Side-chain substitutions in a minibinder against an HPr family phosphocarrier protein

The target is an HPr family phosphocarrier protein from Ferrimonas aestuarii.

Target sequence: MSLTRRLKVVNRLGLHARAATRLAQVANSFDAEIEVSHGDQQASANSVLALLMLQTCQGEEVEVHCSGEQAEQAMDAITTLFSSRFDEED

Starting minibinder sequence: SIEMKVDALIRKLVREFAKALKSDDIKLLRRMHKNLAGDVKNVVGDPDIDPKDVTILRMLLQDFKNLVEKKEREANQ

This is the structural model for those sequences.
């Protein structure tokens, strides 16, 4: 199964080290292949370094693609993580 | 401060990762990983470090190691 969704980075610091680490931790808990795209760059959500290289800032959108056994569960968790600002206060 | 050292090391890891993506020089990649591993060891050894930052640095170092291993596999084909 394959799902694609556009998600907005609403936290003030963008997809920085702590946010990217949290995303990778959430992504690793599912039996799914997860790819994050920003512009012409792509990163496996399993790699914090690759996510950081996307250089996504507040207000920008990413495209998230989930496939595999738990693709729906992974997408739901990632959507929640983005909407909760990666558990950051601002 | 330790927070500044953590931030500086994260930026170095990202910069070195970008260089590593463009390189097929396995000996260079291994030296880069060894150097970064030493840097991480020194910073995480600071008693004032936030445990969350230890986790971040260790995951970043592992990501670098995984890239080097991927490059090694590709070079053996």
């Amino acid at each position: 199964m394959s799902l694609t969704r556009r998600l907005k980075v609403v936290n003030r610091l963008g997809l920085h080290a702590r946010a990217a680490t949290r995303l990778a931790q959430v992504a690793n808990s599912f039996d799914a292949e997860i790819e994050v795209s920003h512009g012409d760059q792509q990163a496996s959500a399993n790699s914090v370094l690759a996510l950081l290289m996307l250089q996504t800032c507040q207000g920008e959108e990413v495209e998230v693609h989930c496939s595999g056994e738990q693709a729906e569960q992974a997408m739901d968790a990632i959507t929640t993580l983005f909407s909760s600002r990666f558990d950051e206060e601002d | 401060s330790i927070e500044m050292k953590v931030d500086a090391l994260i930026r170095k890891l990202v910069r070195e990762f970008a260089k590593a993506l463009k390189s097929d020089d396995i000996k260079l990649l291994r030296r880069m990983h060894k150097n970064l591993a030493g840097d991480v060891k020194n910073v995480v050894g600071d008693p004032d470090i936030d445990p969350k930052d230890v986790t971040i640095l260790r995951m970043l170092l592992q990501d670098f190691k995984n890239l080097v291993e991927k490059k090694e596999r590709e070079a053996n084909q």

All structures here are computed, and every effect on binding is a prediction drawn from them rather than a measurement.

1. The first variant carries K52->R in helix 3 of the binder, where the lysine only grazes target R18. The mutation is predicted to leave binding about the same, so the starting design remains the baseline. The arginine keeps a positive charge near that of R18, and exchanging one cation for another probably alters little.

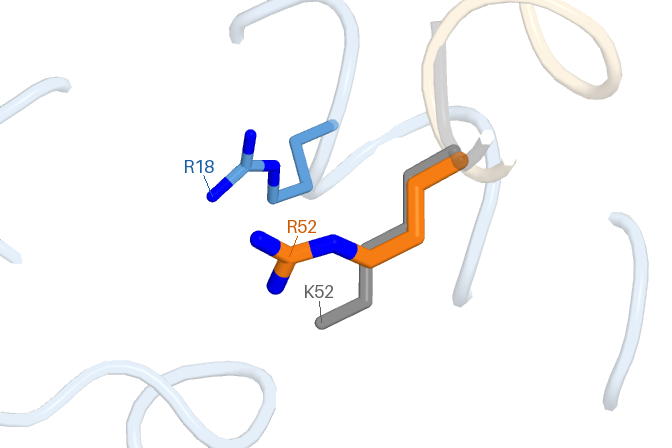
K52->R beside target R18, with the old side chain in gray, the new one in orange and the target in blue. Throughout, dashed lines are the polar contacts of just the one model drawn; the description keeps to bonds found in a majority of the models.

2. The mutation F64->L, also in helix 3, replaces a ring in marginal contact with target L49. The prediction registers no real change from the baseline. Leucine meets L49 just as lightly, which suggests that a smaller hydrophobic side chain can serve at this edge of the interface.

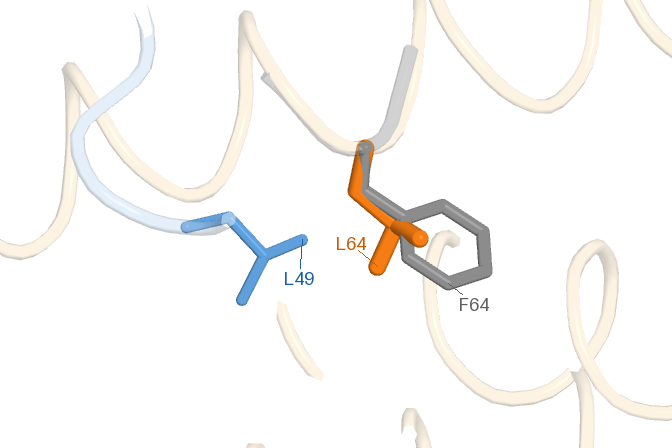
F64->L, shown with target L49.

3. In L60->F, the residue replaced is a helix 3 leucine lying against target V48 and L49. Against the target, this form is predicted to perform worse than the baseline. Phenylalanine keeps L49 and reaches L52 but gives up V48, while binder I56 loses target A17. The rigid ring may fit this hydrophobic patch poorly enough to disturb its neighbors.

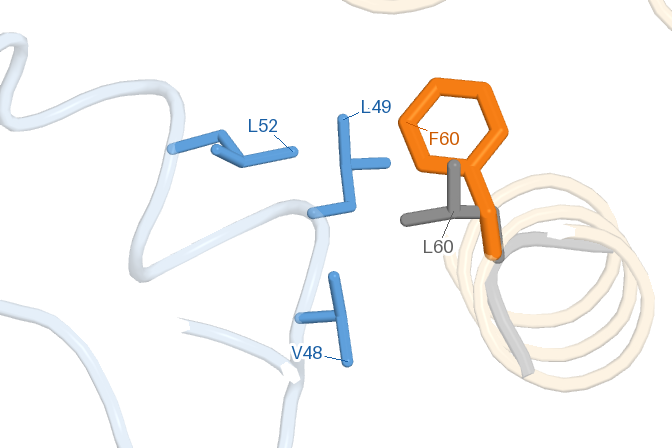
L60->F, shown with target V48, L49 and L52.

4. Binder D63, in helix 3, rests against target S47 and L49 and hydrogen-bonds to the backbone of V48 and L49. The expected consequence of D63->E is preserved binding, and the baseline stands. Glutamate retains these interactions, adding a hydrogen bond to S47 and side-chain packing with V48. Elsewhere, binder V14 gains target M53, but binder I56 and M59 lose T21 and Q25, respectively. Either acid seems able to satisfy the backbone amides at the start of this target helix.

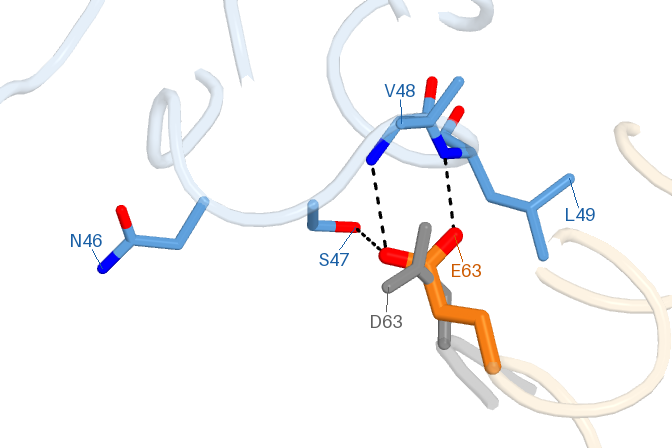
D63->E, shown with target N46, S47, V48 and L49.

5. The mutation F17->K alters helix 1, where the phenylalanine lies across target L49 and M53. Modeled binding by this variant trails far behind that of the baseline. No reliable bound arrangement emerges, so the lysine's contacts cannot be described. A plausible explanation is that a charged side chain cannot replace the ring's cover over these nonpolar residues.

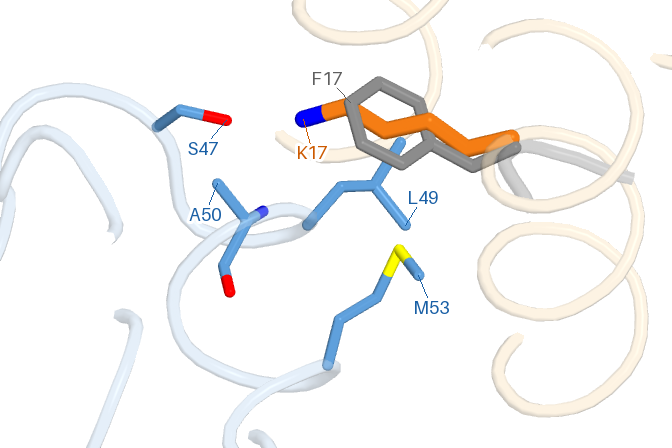
F17->K, with the variant overlaid on the baseline pose, near target S47, L49, A50 and M53.

6. Next comes M59->E, at a helix 3 methionine that contacts target T21, Q25 and V48. The mutation is predicted to hurt binding severely. The model cannot place this variant on the target with any certainty. Glutamate probably sacrifices hydrophobic contact with V48 while bringing a charge where it has no positive partner.

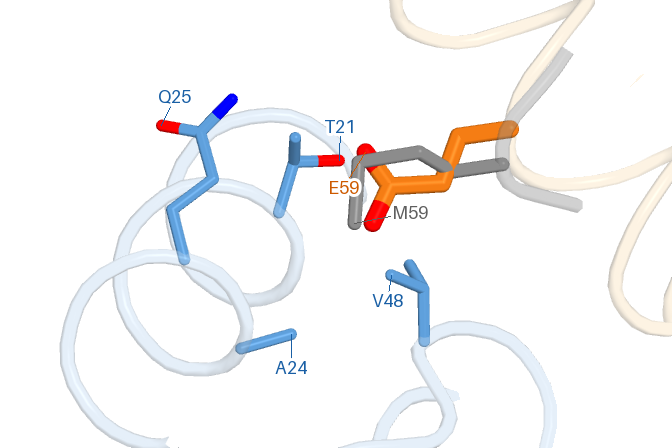
M59->E, shown with target T21, A24, Q25 and V48.

7. The mutation D53->G removes a helix 3 carboxylate that forms a salt bridge with target R18. The computed result is a regression from the baseline. Glycine makes no persistent contact with the target. The missing charge pair is the likely cause, although glycine may also make the helix less stable.

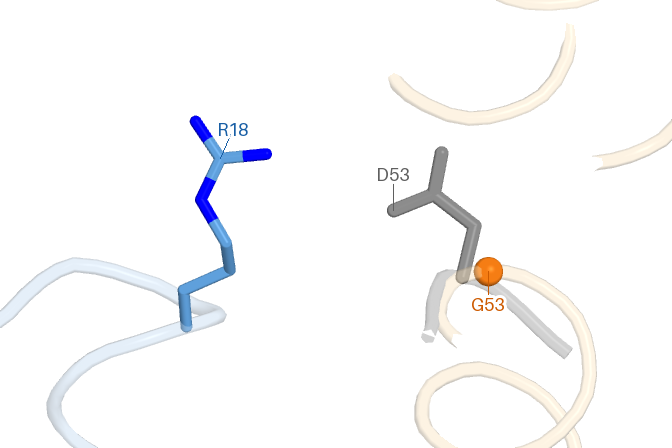
D53->G, shown with target R18.

8. With D63->N, an amide replaces the carboxylate that sits by target S47 and bonds to the backbone of V48 and L49. This form is expected to bind less well than the baseline, and its position on the target is uncertain. Since glutamate is tolerated and the nearly isosteric asparagine is not, charge appears to matter more than length. A carboxylate accepts hydrogen bonds through both oxygens and complements the partial positive charge at a helix's amino end.

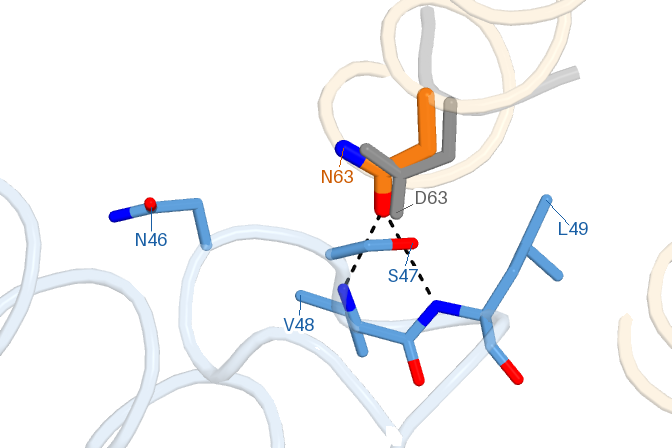
D63->N, shown with target N46, S47, V48 and L49.

9. Binder V14, in helix 1, nestles against target L49 and L52. The predicted consequence of V14->W is weakened binding. Tryptophan leaves both leucines and lies against target M53 and Q55 instead. The indole is presumably too large for the space that valine fills, and its new contacts do not appear to compensate.

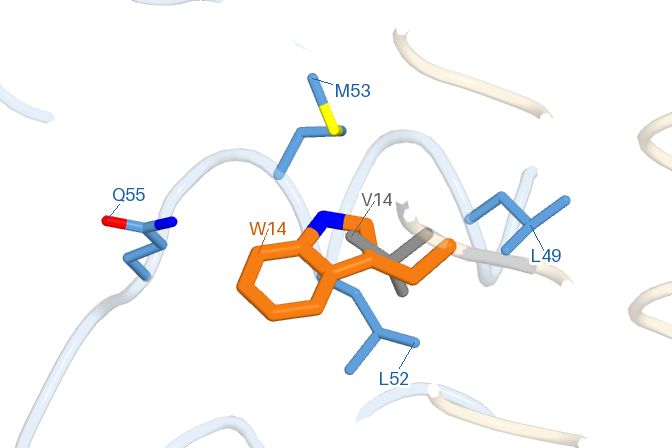
V14->W, shown with target L49, L52, M53 and Q55.

10. The mutation F17->N puts a small, neutral, polar residue in place of the helix 1 ring that covers target L49 and M53. Predicted binding falls well short of the baseline's, and the model yields no dependable complex. Because asparagine and lysine both fare badly, the shared problem is probably the loss of a large hydrophobic surface, rather than charge alone.

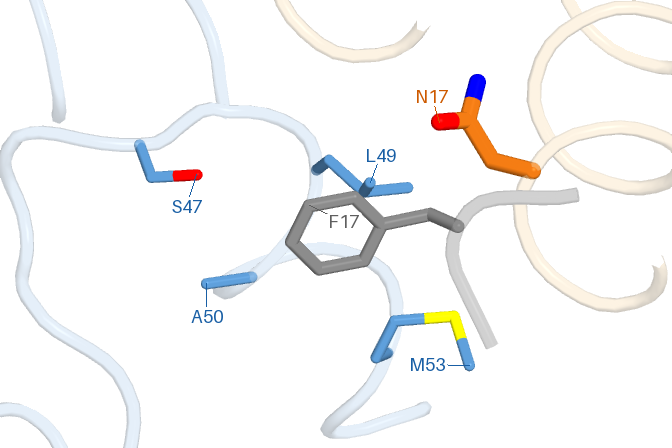
F17->N, shown with target S47, L49, A50 and M53.

11. We turn to I56->S, at a helix 3 isoleucine in contact with target A17, R18 and T21. The mutation is predicted to help binding greatly, and this variant becomes the baseline. Serine stays against A17 and forms hydrogen bonds to its backbone and to T21. Elsewhere, binder E3 meets target R18 in a salt bridge and binder R11 bonds to the backbone of target L13, while binder F17 loses M53 and binder L60 loses V48. A small hydroxyl side chain seems to suit this partly polar spot better than a bulky branched one.

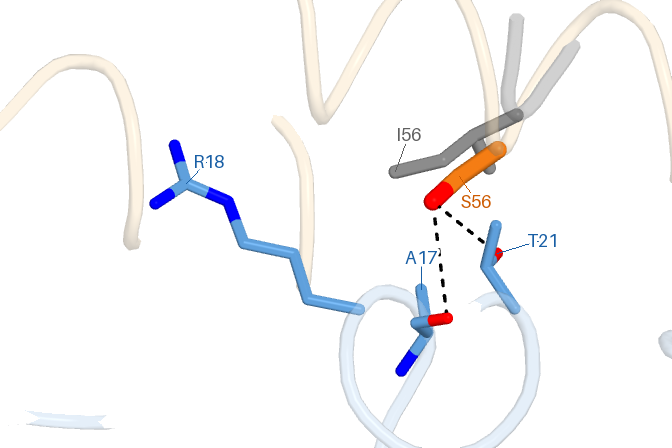
I56->S, shown with target A17, R18 and T21.

12. On the S56 baseline, L60->V shortens a leucine whose contact is now limited to target L49. The calculation shows essentially no change, and leucine is retained. Valine touches both V48 and L49, and binder F17 regains target M53, but the contacts recently made by binder E3 and R11 disappear. These shifts may offset one another, or the E3 and R11 contacts may contribute little.

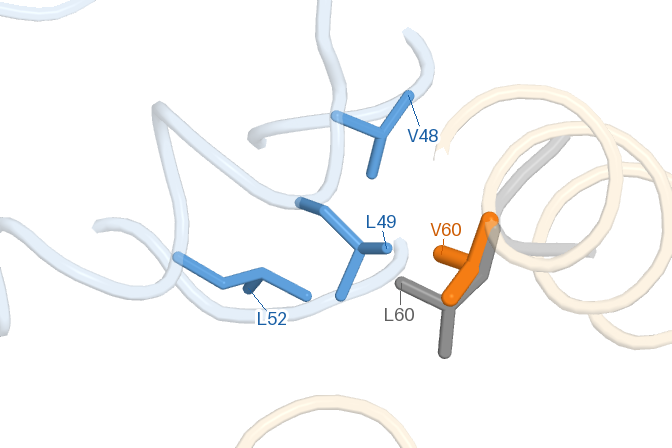
L60->V, shown with target V48, L49 and L52.

13. The mutation D50->E lengthens an acid in the binder loop before helix 3, where aspartate lies against target R18 and forms a salt bridge with it. This form is predicted to perform far worse than the baseline. Glutamate holds no lasting contact with the target. The E3 and R11 contacts also go, while binder F17 and L60 recover M53 and V48. With charge unchanged, the likely difficulty is geometric: the longer side chain may misplace the carboxylate or alter the loop.

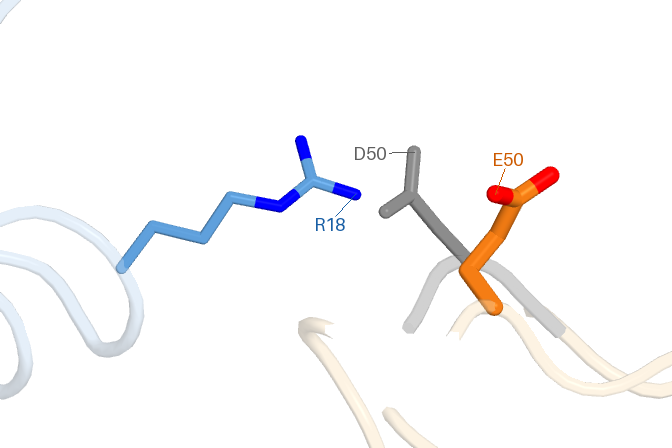
D50->E, shown with target R18.

14. In the current baseline, binder F64 sits against target L49, and F64->Y adds a hydroxyl to its ring. The modeled consequence is weaker binding. Tyrosine only brushes L49, and the E3 and R11 contacts are lost, although binder F17 gains target A50 and M53 and binder L60 gains V48. The hydroxyl may be unwelcome beside a nonpolar residue, but the contacts explain little, since leucine's equally light touch is tolerated in the starting design.

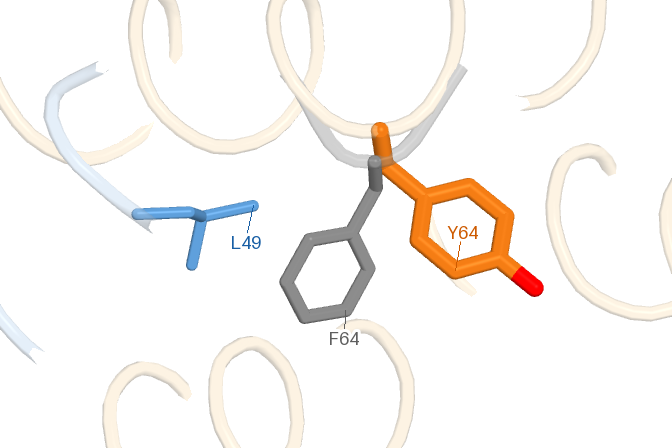
F64->Y, shown with target L49.

15. The mutation L60->M exchanges the branched leucine, which contacts target L49, for a flexible, unbranched side chain. Predicted binding far surpasses that of the baseline, and this variant becomes the new baseline, carrying both S56 and M60. Methionine reaches target A17, V48, L49 and L52, and binder F17 gains A50 and M53. It probably follows the contours of this patch in a way that leucine, valine and phenylalanine cannot. The E3 and R11 contacts vanish here too, which suggests that they are dispensable.

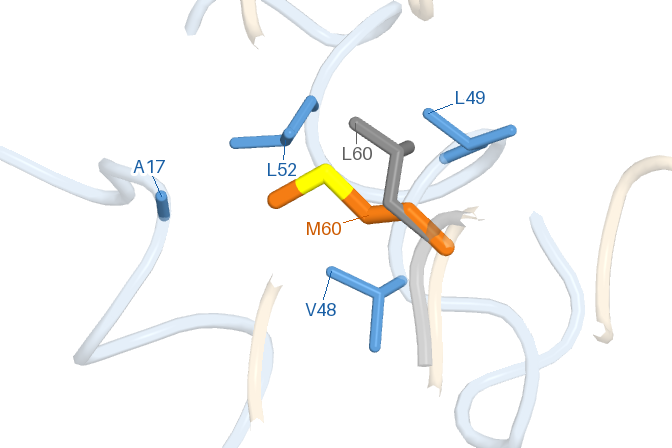
L60->M, shown with target A17, V48, L49 and L52.

16. Consider M60->W, which substitutes an indole for the methionine lying among target A17, V48, L49 and L52. The mutation is predicted to harm binding greatly, and methionine stays. No credible docked structure is obtained. Together with the phenylalanine result, this suggests that the site accommodates aliphatic side chains but lacks room for rigid aromatic rings.

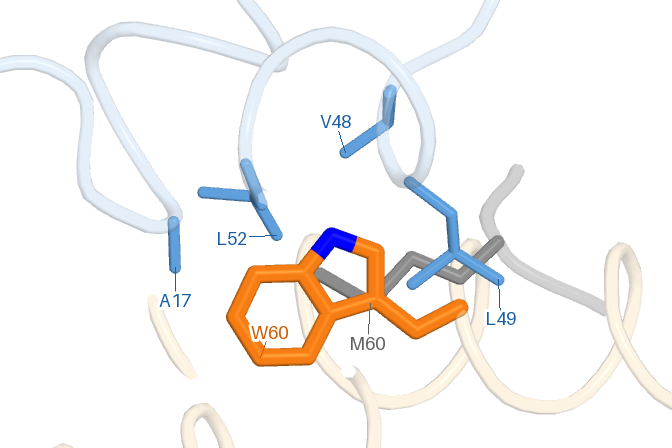
M60->W, shown with target A17, V48, L49 and L52.

The best design overall is that of variant 15, which combines I56->S and L60->M. It is predicted to bind far better than the starting design, and its interface is modeled with confidence.

Final minibinder sequence: SIEMKVDALIRKLVREFAKALKSDDIKLLRRMHKNLAGDVKNVVGDPDIDPKDVTSLRMMLQDFKNLVEKKEREANQ

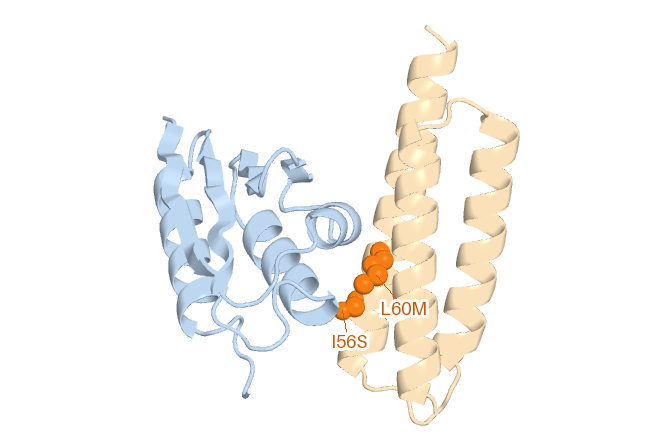
The final complex, with the target in pale blue, the binder in pale orange and the side chains changed by I56->S and L60->M as orange spheres.

The predictions favor a binder that covers the target's hydrophobic patch around V48, L49, L52 and M53 with closely fitting nonpolar side chains. On the binder, this means a large hydrophobic residue such as phenylalanine at 17, a compact one such as valine at 14, and methionine at 59 and 60. Binder I10, against target A17, and binder A18 and L21, against target M53, extend this surface but remain untested.

Around the patch, the models favor precisely placed polar groups. Binder D50 and D53 pair with target R18, a small serine at 56 hydrogen-bonds to target T21, and either acid at 63 engages the backbone of target V48 and L49. Position 52 tolerates lysine or arginine, and position 64 phenylalanine or leucine. The predictions argue against aromatic bulk at 14 or 60, polar residues at 17, glutamate at 50 or 59, removal of the carboxylate at 53 or 63, and tyrosine at 64.